# Side-chain substitutions in a minibinder against the glycerol-3-phosphate regulon repressor

The binder covers a surface of the bacterial glycerol-3-phosphate regulon repressor that runs from a helix across neighbouring strands and takes in both ends of the chain shown. The starting design, a helical protein of 85 residues, lays its first helix along this surface, with its second and third helices reaching the edges. All structures here are computed rather than measured, so every effect on binding is a prediction.

Target sequence: MKAGDAIVLDAGTTMIELARQITHLPLRVITSDLHIALFLSEFKQIEVTIIGGRIDDSSQSCIGDHGRRLLQTIWPDLAFVSCNGWDLEKGITAPTEEKAALKRDLMANARRRILLADSSKYGAWSLFNIAPLASLTDIVTDAHLPDKTREALETLSPQLIIAD

Starting design: NKKAARKFVAAYLLRILAEEAADFLENAGKQNEEEVDEYMEILQDQLEHIKEIVEKIEGGEETKEMIEAIENFLKAYEEKKKKKQ

Backbone model:
């Protein structure tokens, strides 16, 4: 991540923490998360675009077709997404069609597509597919990932990054 | 769960910083001395920021080794620069 990068931030507590750690860089940030957008708007060197639409009460983030149309017209350098479950066979998944559709579009045109996912959510899935794991460029998870699972993931194209 | 989020962020930022440094090295012959100095200052500032995150969490051996590798690179550059003066 470097000065002038255009980045897309998904909603969630991990993405809020990422936002806190990049405030010193001149960036263009696109996000659906209301807390991230408000927080970053205070920093002069960060240009913030909020993905508008209907507010999802559970995440306090915007969902729906208006935000997806914006995402279809941009080419971000980096997209950071979270998920409700991730699995070798089922990919990354979400509990609602609207969340899955938005997260898919958050990544679709990005040069790097980074999943930040807790190992405890591996092998879990929700009803709606976001993307296959192989469509990602990077997967960041923790050191509690079982060795067998780590070995299987290391055969895929994405870089596996273990947060230790 | 703030500690776990910080670990994920630190691991990613550190990996990307190392990749950017390696890419810069491959292209260093195309840069003037002022551009190299500006990049090295940015790299140093970003590394110090990541170290502050890691200091507040129990970082693992791989994280500490990668930080040390980048620090050694920065130190070698500063020593080279002083010899030219």
């Amino acid at each position: 991540m470097k000065a002038g990068d255009a980045i897309v931030l998904d909603a969630g507590t991990t993405m809020i923490e990422l936002a806190r750690q990049i405030t010193h860089l001149p960036l263009r940030v696109i996000t659906s998360d209301l807390h991230i957008a408000l927080f970053l708007s205070e920093f002069k060197q960060i240009e913030v675009t909020i993905i508008g639409g209907r507010i999802d009460d559970s995440s306090q983030s915007c969902i729906g077709d208006h935000g997806r149309r914006l995402l279809q017209t941009i080419w971000p350098d980096l997209a950071f997404v979270s998920c409700n479950g991730w699995d070798l066979e089922k990919g990354i998944t979400a509990p609602t069609e609207e969340k899955a559709a938005l997260k898919r579009d958050l990544m679709a045109n990005a040069r790097r597509r980074i999943l930040l996912a807790d190992s405890s959510k591996y092998g879990a899935w929700s009803l709606f597919n976001i993307a296959p794991l192989a469509s990602l460029t990077d997967i960041v998870t923790d050191a509690h990932l079982p060795d067998k699972t780590r070995e299987a993931l290391e055969t895929l194209s994405p870089q596996l990054i273990i947060a230790d | 769960n703030k500690k776990a989020a910080r670990k994920f962020v630190a691991a990613y930022l550190l990996r990307i910083l190392a990749e950017e440094a390696a890419d810069f090295l491959e292209n260093a012959g195309k840069q003037n001395e002022e551009e190299v100095d500006e990049y090295m200052e940015i790299l140093q500032d970003q590394l110090e920021h990541i170290k502050e995150i890691v200091e507040k969490i129990e970082g693992g051996e791989e994280t500490k080794e990668m930080i040390e590798a980048i620090e050694n690179f920065l130190k070698a550059y500063e020593e080279k620069k002083k010899k030219k003066q």

Each step makes substitutions in the binder and is compared with the template, the best design up to that point.

## Step 1: Tyr12→His

Tyr12→His, in the first helix, is predicted to weaken binding sharply. Tyr12 rests against the target's Phe80, Ile114 and Val140, whereas the variant cannot be placed reliably. A smaller, more polar ring probably suits this hydrophobic patch poorly.

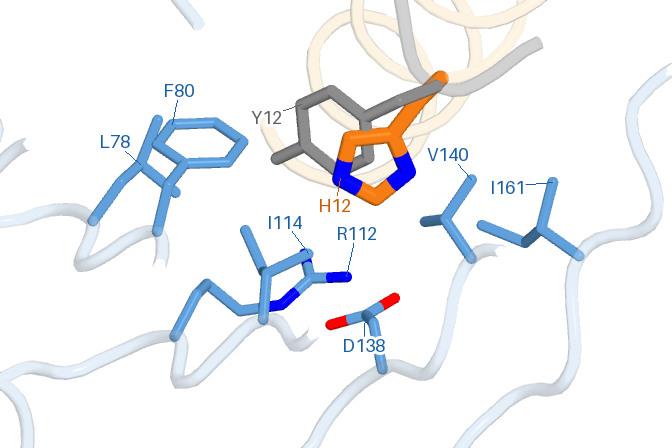
Tyr12→His near the target's Phe80, Ile114 and Val140, with the old side chain gray, the new one orange and target residues blue. Each close-up shows one of several predicted models, with close polar atoms joined by dashes; only those that persist from model to model count as bonds in the text.

## Step 2: Val9→His and Gly60→Asn

Together, Val9→His and Gly60→Asn are predicted to diminish binding greatly. In the template, Val9 fits against the target helix at Glu17, Leu18 and Gln21, while Gly60, in a loop, hydrogen-bonds backbone to backbone with the target's Asp164. No dependable complex emerges for the variant. Histidine may crowd the helix, or asparagine may strain the loop.

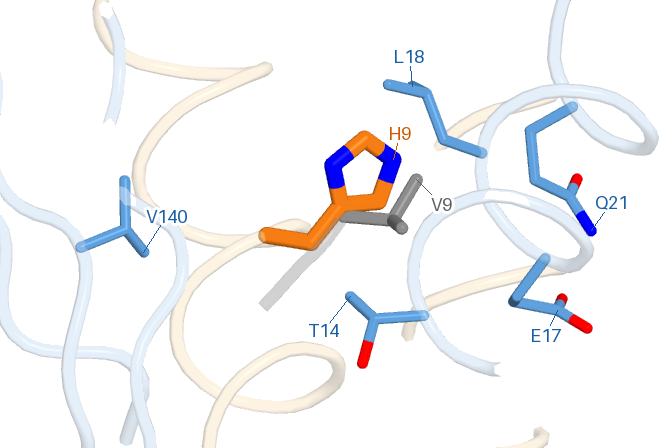
Val9→His, overlaid on the template's pose, beside the target's Glu17, Leu18 and Gln21.

## Step 3: Phe8→Asn and Glu19→Asn

With Phe8→Asn and Glu19→Asn in the first helix, binding is predicted to weaken severely. Phe8 occupies a site bordered by the target's Ala117, Val140 and Ala163, and Glu19 forms a salt bridge with its Arg112. The variant's position is uncertain, but asparagine offers neither the nonpolar bulk of one nor the charge of the other.

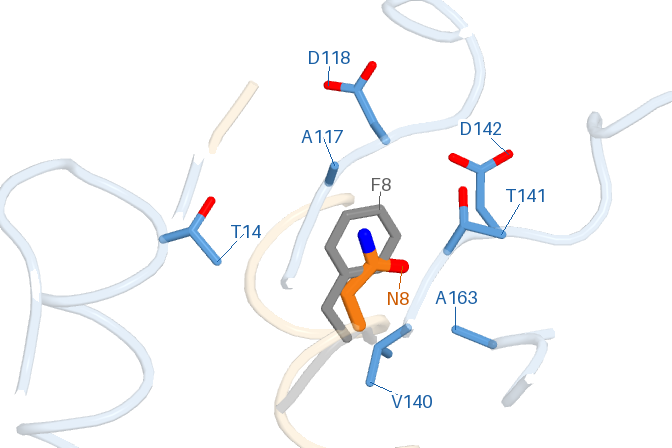
Phe8→Asn among the target's Thr14, Ala117, Val140 and Ala163.

## Step 4: Lys2→Phe and Tyr12→Met

The pair Lys2→Phe and Tyr12→Met is predicted to boost binding. Position 2 only grazes the target with either side chain. Met12 keeps the tyrosine's contacts and adds the target's Leu18 and Leu116, suggesting that a flexible nonpolar chain follows this patch better, although its effect is not isolated. Elsewhere, binder Ile16 reaches target Phe80 and binder Glu62 pairs with target Arg150. This design becomes the template.

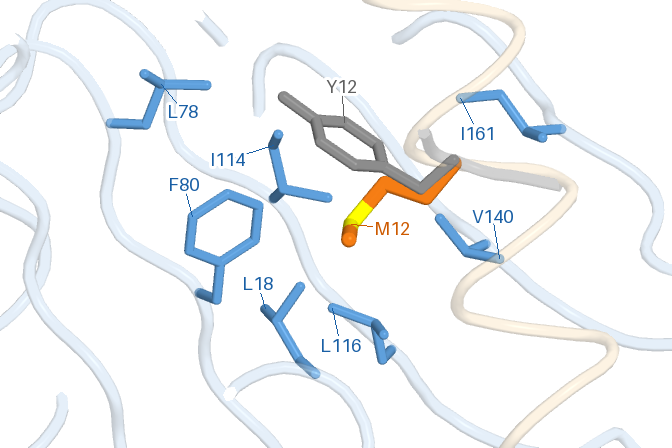
Tyr12→Met beside the target's Leu18, Phe80, Ile114, Leu116 and Val140.

## Step 5: Glu20→Gln

Glu20→Gln, further along the first helix, is predicted to diminish binding drastically. Glu20 hydrogen-bonds to the backbone of the target's Met1, and the variant finds no convincing placement. Removing the charge should ease repulsion from the target's Asp5, so the result suggests that the carboxylate is worth more than that cost, perhaps by attracting the positive amino terminus.

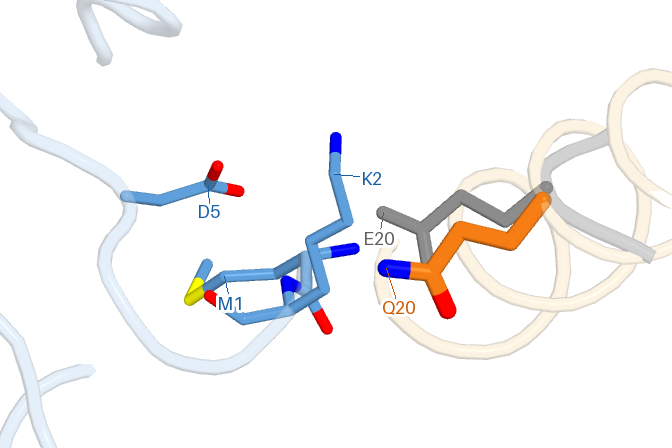
Glu20→Gln, overlaid on the template's pose, near the target's Met1, Lys2 and Asp5.

## Step 6: Ile53→Tyr

In the second helix, Ile53→Tyr is predicted to strengthen binding. Both residues lie against the target's Gln21, but tyrosine also hydrogen-bonds to its Glu17, a plausible benefit of a longer side chain with a polar tip. Binder Lys7, Leu13 and Gln46 gain contacts, while Ala5 and Ile16 lose some. Tyr53 is carried forward.

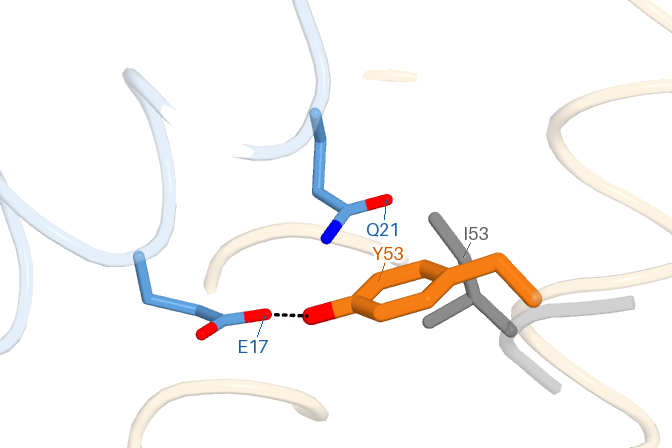
Ile53→Tyr beside the target's Glu17 and Gln21.

## Step 7: Arg15→Lys and Glu61→Lys

Arg15→Lys and Glu61→Lys leave predicted binding about the same. Lys15 still leans on the target's Ile161 but lacks arginine's hydrogen bond to Gln159. In the third helix, position 61 loses its backbone bond to target Asp164. Neither bond appears essential, and the template stands.

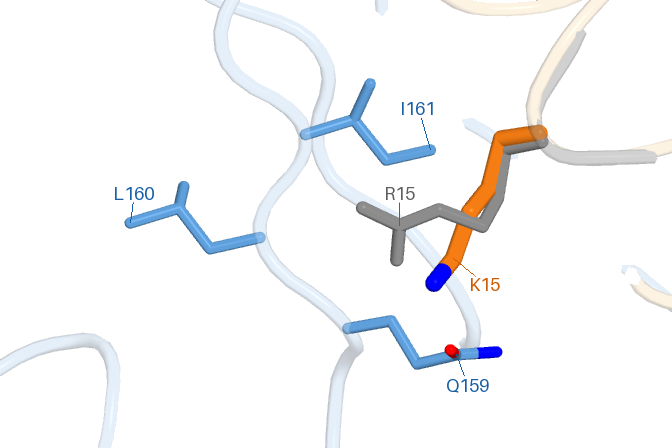
Arg15→Lys near the target's Gln159 and Ile161.

## Step 8: Arg15→Tyr and Glu19→Ile

Combining Arg15→Tyr with Glu19→Ile makes little difference to predicted binding. Ile19 gives up the salt bridge to target Arg112 and the hydrogen bond to Gln159, but also removes a negative charge near Asp138. Tyr15 hydrogen-bonds to Arg112 and Asp138, which may compensate. Neither substitution is kept.

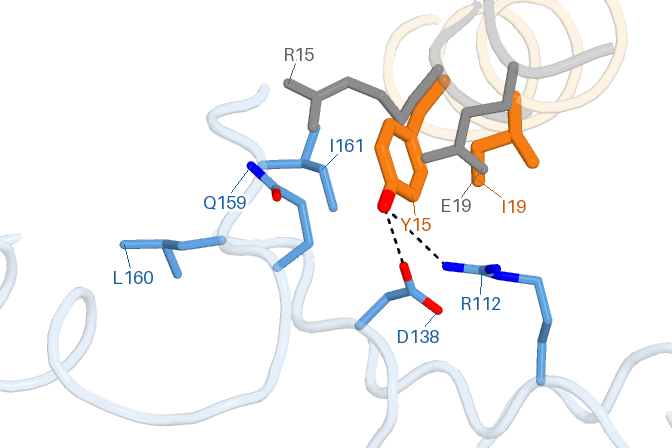
Arg15→Tyr and Glu19→Ile near the target's Arg112, Asp138, Gln159 and Ile161.

## Step 9: Lys7→Tyr and Gln46→Glu

Lys7→Tyr with Gln46→Glu is predicted to weaken binding markedly. Tyr7 loses lysine's hydrogen bond to the backbone of target Asp164. Glu46, in the second helix, exchanges a bond to the target's Met1 backbone for one to His24. The binder thus loosens its hold on both ends of the target chain, though either substitution could be responsible.

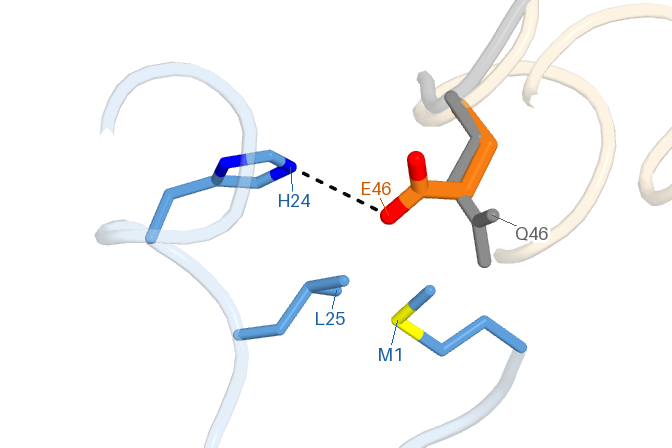
Gln46→Glu beside the target's Met1, His24 and Leu25.

## Step 10: Glu61→Arg

Predicted binding is essentially unchanged by Glu61→Arg. As with lysine, the backbone bond to target Asp164 disappears, and the positive side chain forms no salt bridge in its place. The template retains Glu61.

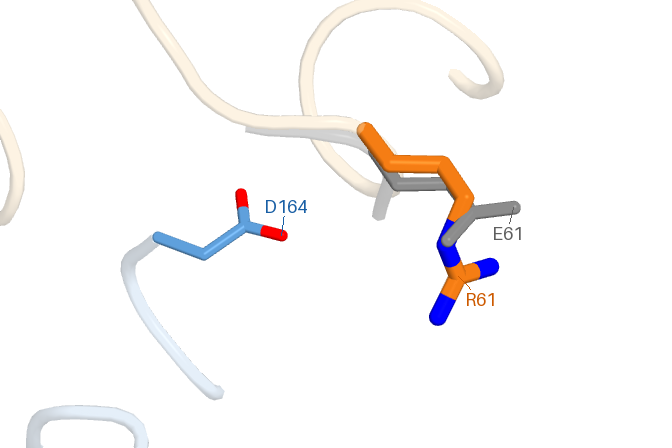
Glu61→Arg near the target's Asp164.

## Step 11: Phe8→Tyr and Glu62→Pro

Phe8→Tyr and Glu62→Pro are predicted to diminish binding substantially. Tyr8 hydrogen-bonds to the target's Asp142 but loses contact with Leu116, Ala117, Asp118 and Val140, as though the hydroxyl draws the ring outward. Pro62 has no backbone hydrogen to donate to target Asp164 and no charge to pair with Arg150. Binder Lys7 and Gly60 also lose their bonds to Asp164, so both sites may contribute.

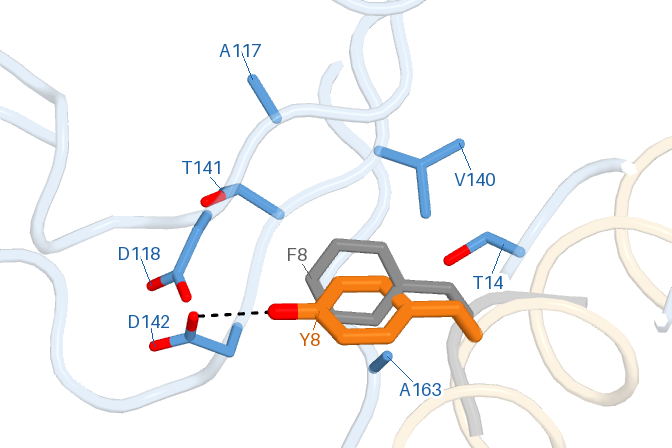
Phe8→Tyr near the target's Ala117, Val140, Asp142 and Ala163.

## Step 12: Phe8→Met and Arg15→His

Introducing Phe8→Met and Arg15→His is predicted to boost binding. Met8 keeps the ring's contacts except that with the target's Asp142, while His15 stays against Ile161 without bonding to Gln159. Methionine may fit the site more comfortably, but the contacts do not explain the gain or assign it to either substitution. Both enter the template.

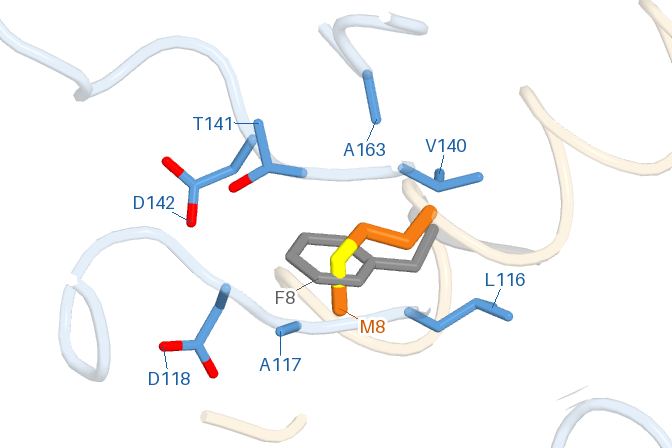
Phe8→Met among the target's Leu116, Ala117, Val140 and Ala163.

## Step 13: Ala4→Asp and Glu62→Lys

Ala4→Asp and Glu62→Lys have no clear effect on predicted binding. Asp4 brings a like charge beside the target's Asp142, whereas Lys62 removes one beside Asp164 and preserves the backbone bond. These effects may cancel, and the template is unchanged.

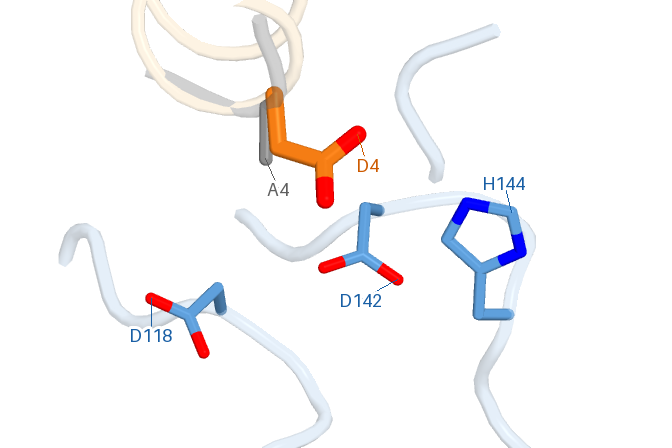
Ala4→Asp near the target's Asp118 and Asp142.

## Step 14: Asp45→His

After Asp45→His, in the second helix, predicted binding holds steady. Neither side chain touches the target consistently, and the loss of binder Glu20's bond to the target's Lys2 backbone has no evident cost. Asp45 remains.

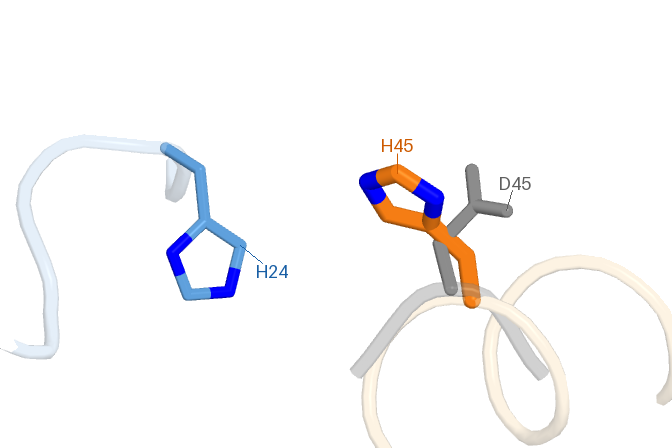
Asp45→His with the target's His24.

## Step 15: Ala10→Ser and His49→Ala

Ala10→Ser and His49→Ala are predicted to weaken binding. His49, in the second helix, hydrogen-bonds to both the backbone and side chain of the target's Gln21 and rests on His24, a role alanine cannot fill. Ser10 gains a bond to Gln21, apparently without making up the difference, and binder Lys7 releases target Asp164. The pair is set aside.

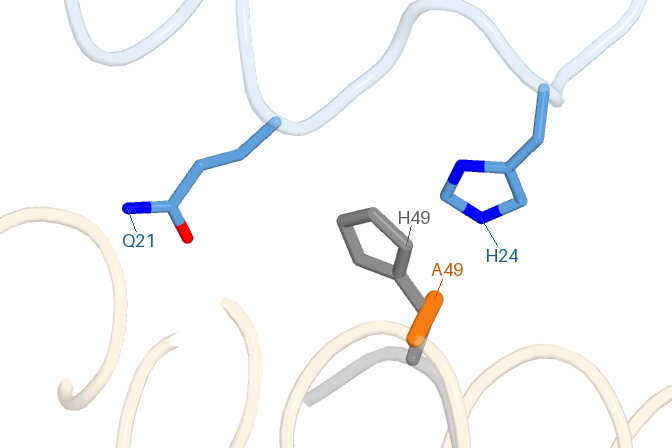
His49→Ala beside the target's Gln21 and His24.

## Step 16: Ala5→Arg

Ala5→Arg, early in the first helix, leaves predicted binding much as it was. Arginine keeps the contact with target Thr14 and hydrogen-bonds to Thr13, while binder Met8 slips off target Leu116. The added bond brings no net benefit, and Ala5 stays.

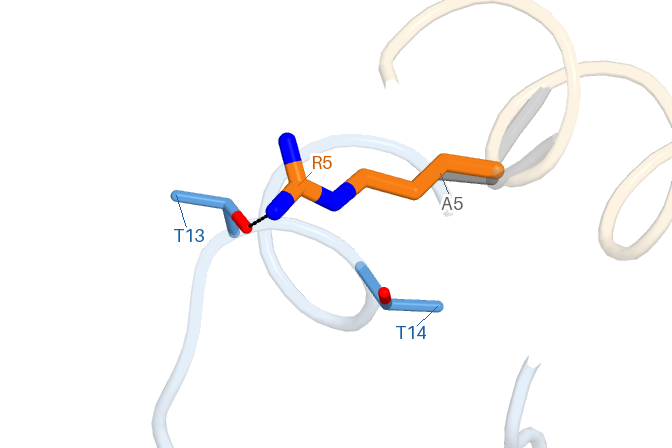
Ala5→Arg beside the target's Thr13 and Thr14.

## Step 17: Ile50→Leu and Tyr53→Val

Ile50→Leu together with Tyr53→Val is predicted to diminish binding. Position 50 makes no lasting target contact in either form. Val53 cannot hydrogen-bond to the target's Glu17 and only brushes Gln21, making it the likelier cause, in agreement with step 6. The template keeps Ile50 and Tyr53.

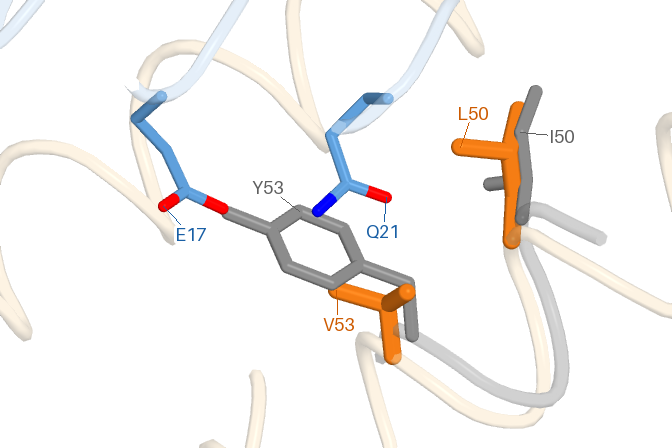
Tyr53→Val and Ile50→Leu with the target's Glu17 and Gln21.

## The resulting design

The best design is that of step 12, carrying Lys2→Phe, Phe8→Met, Tyr12→Met, Arg15→His and Ile53→Tyr. It is predicted to bind far more strongly than the starting design, through a confidently modelled interface.

Final sequence: NFKAARKMVAAMLLHILAEEAADFLENAGKQNEEEVDEYMEILQDQLEHIKEYVEKIEGGEETKEMIEAIENFLKAYEEKKKKKQ

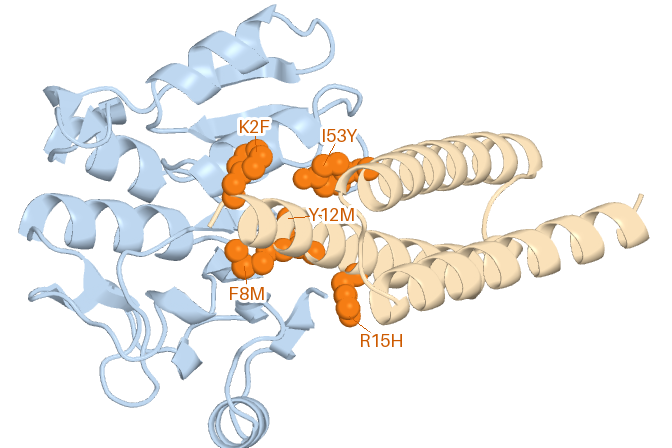
The final complex, with the target pale blue, the binder pale orange and side chains that differ from the start as orange spheres.

## What the target asks of a binder

The predictions favor a nonpolar face on the binder's first helix: methionines at 8 and 12, with Val9, Leu13 and Ile16, covering the target's Leu18, Phe80, Leu116 and Val140. Around it they favor Glu20 at the target's amino terminus, His49 against its Gln21 and Tyr53 reaching its Glu17. Binder Lys7 and the backbone of residues 60 to 63 hold target Asp164. Positions 5, 15, 45 and 61 appear more tolerant.

The predictions argue against histidine at 12 and a neutral amide at 20. On the less certain evidence of paired substitutions, they also disfavor polar groups at 8 or 9, short side chains at 49 or 53, proline at 62, and replacing Lys7 and Gln46 together.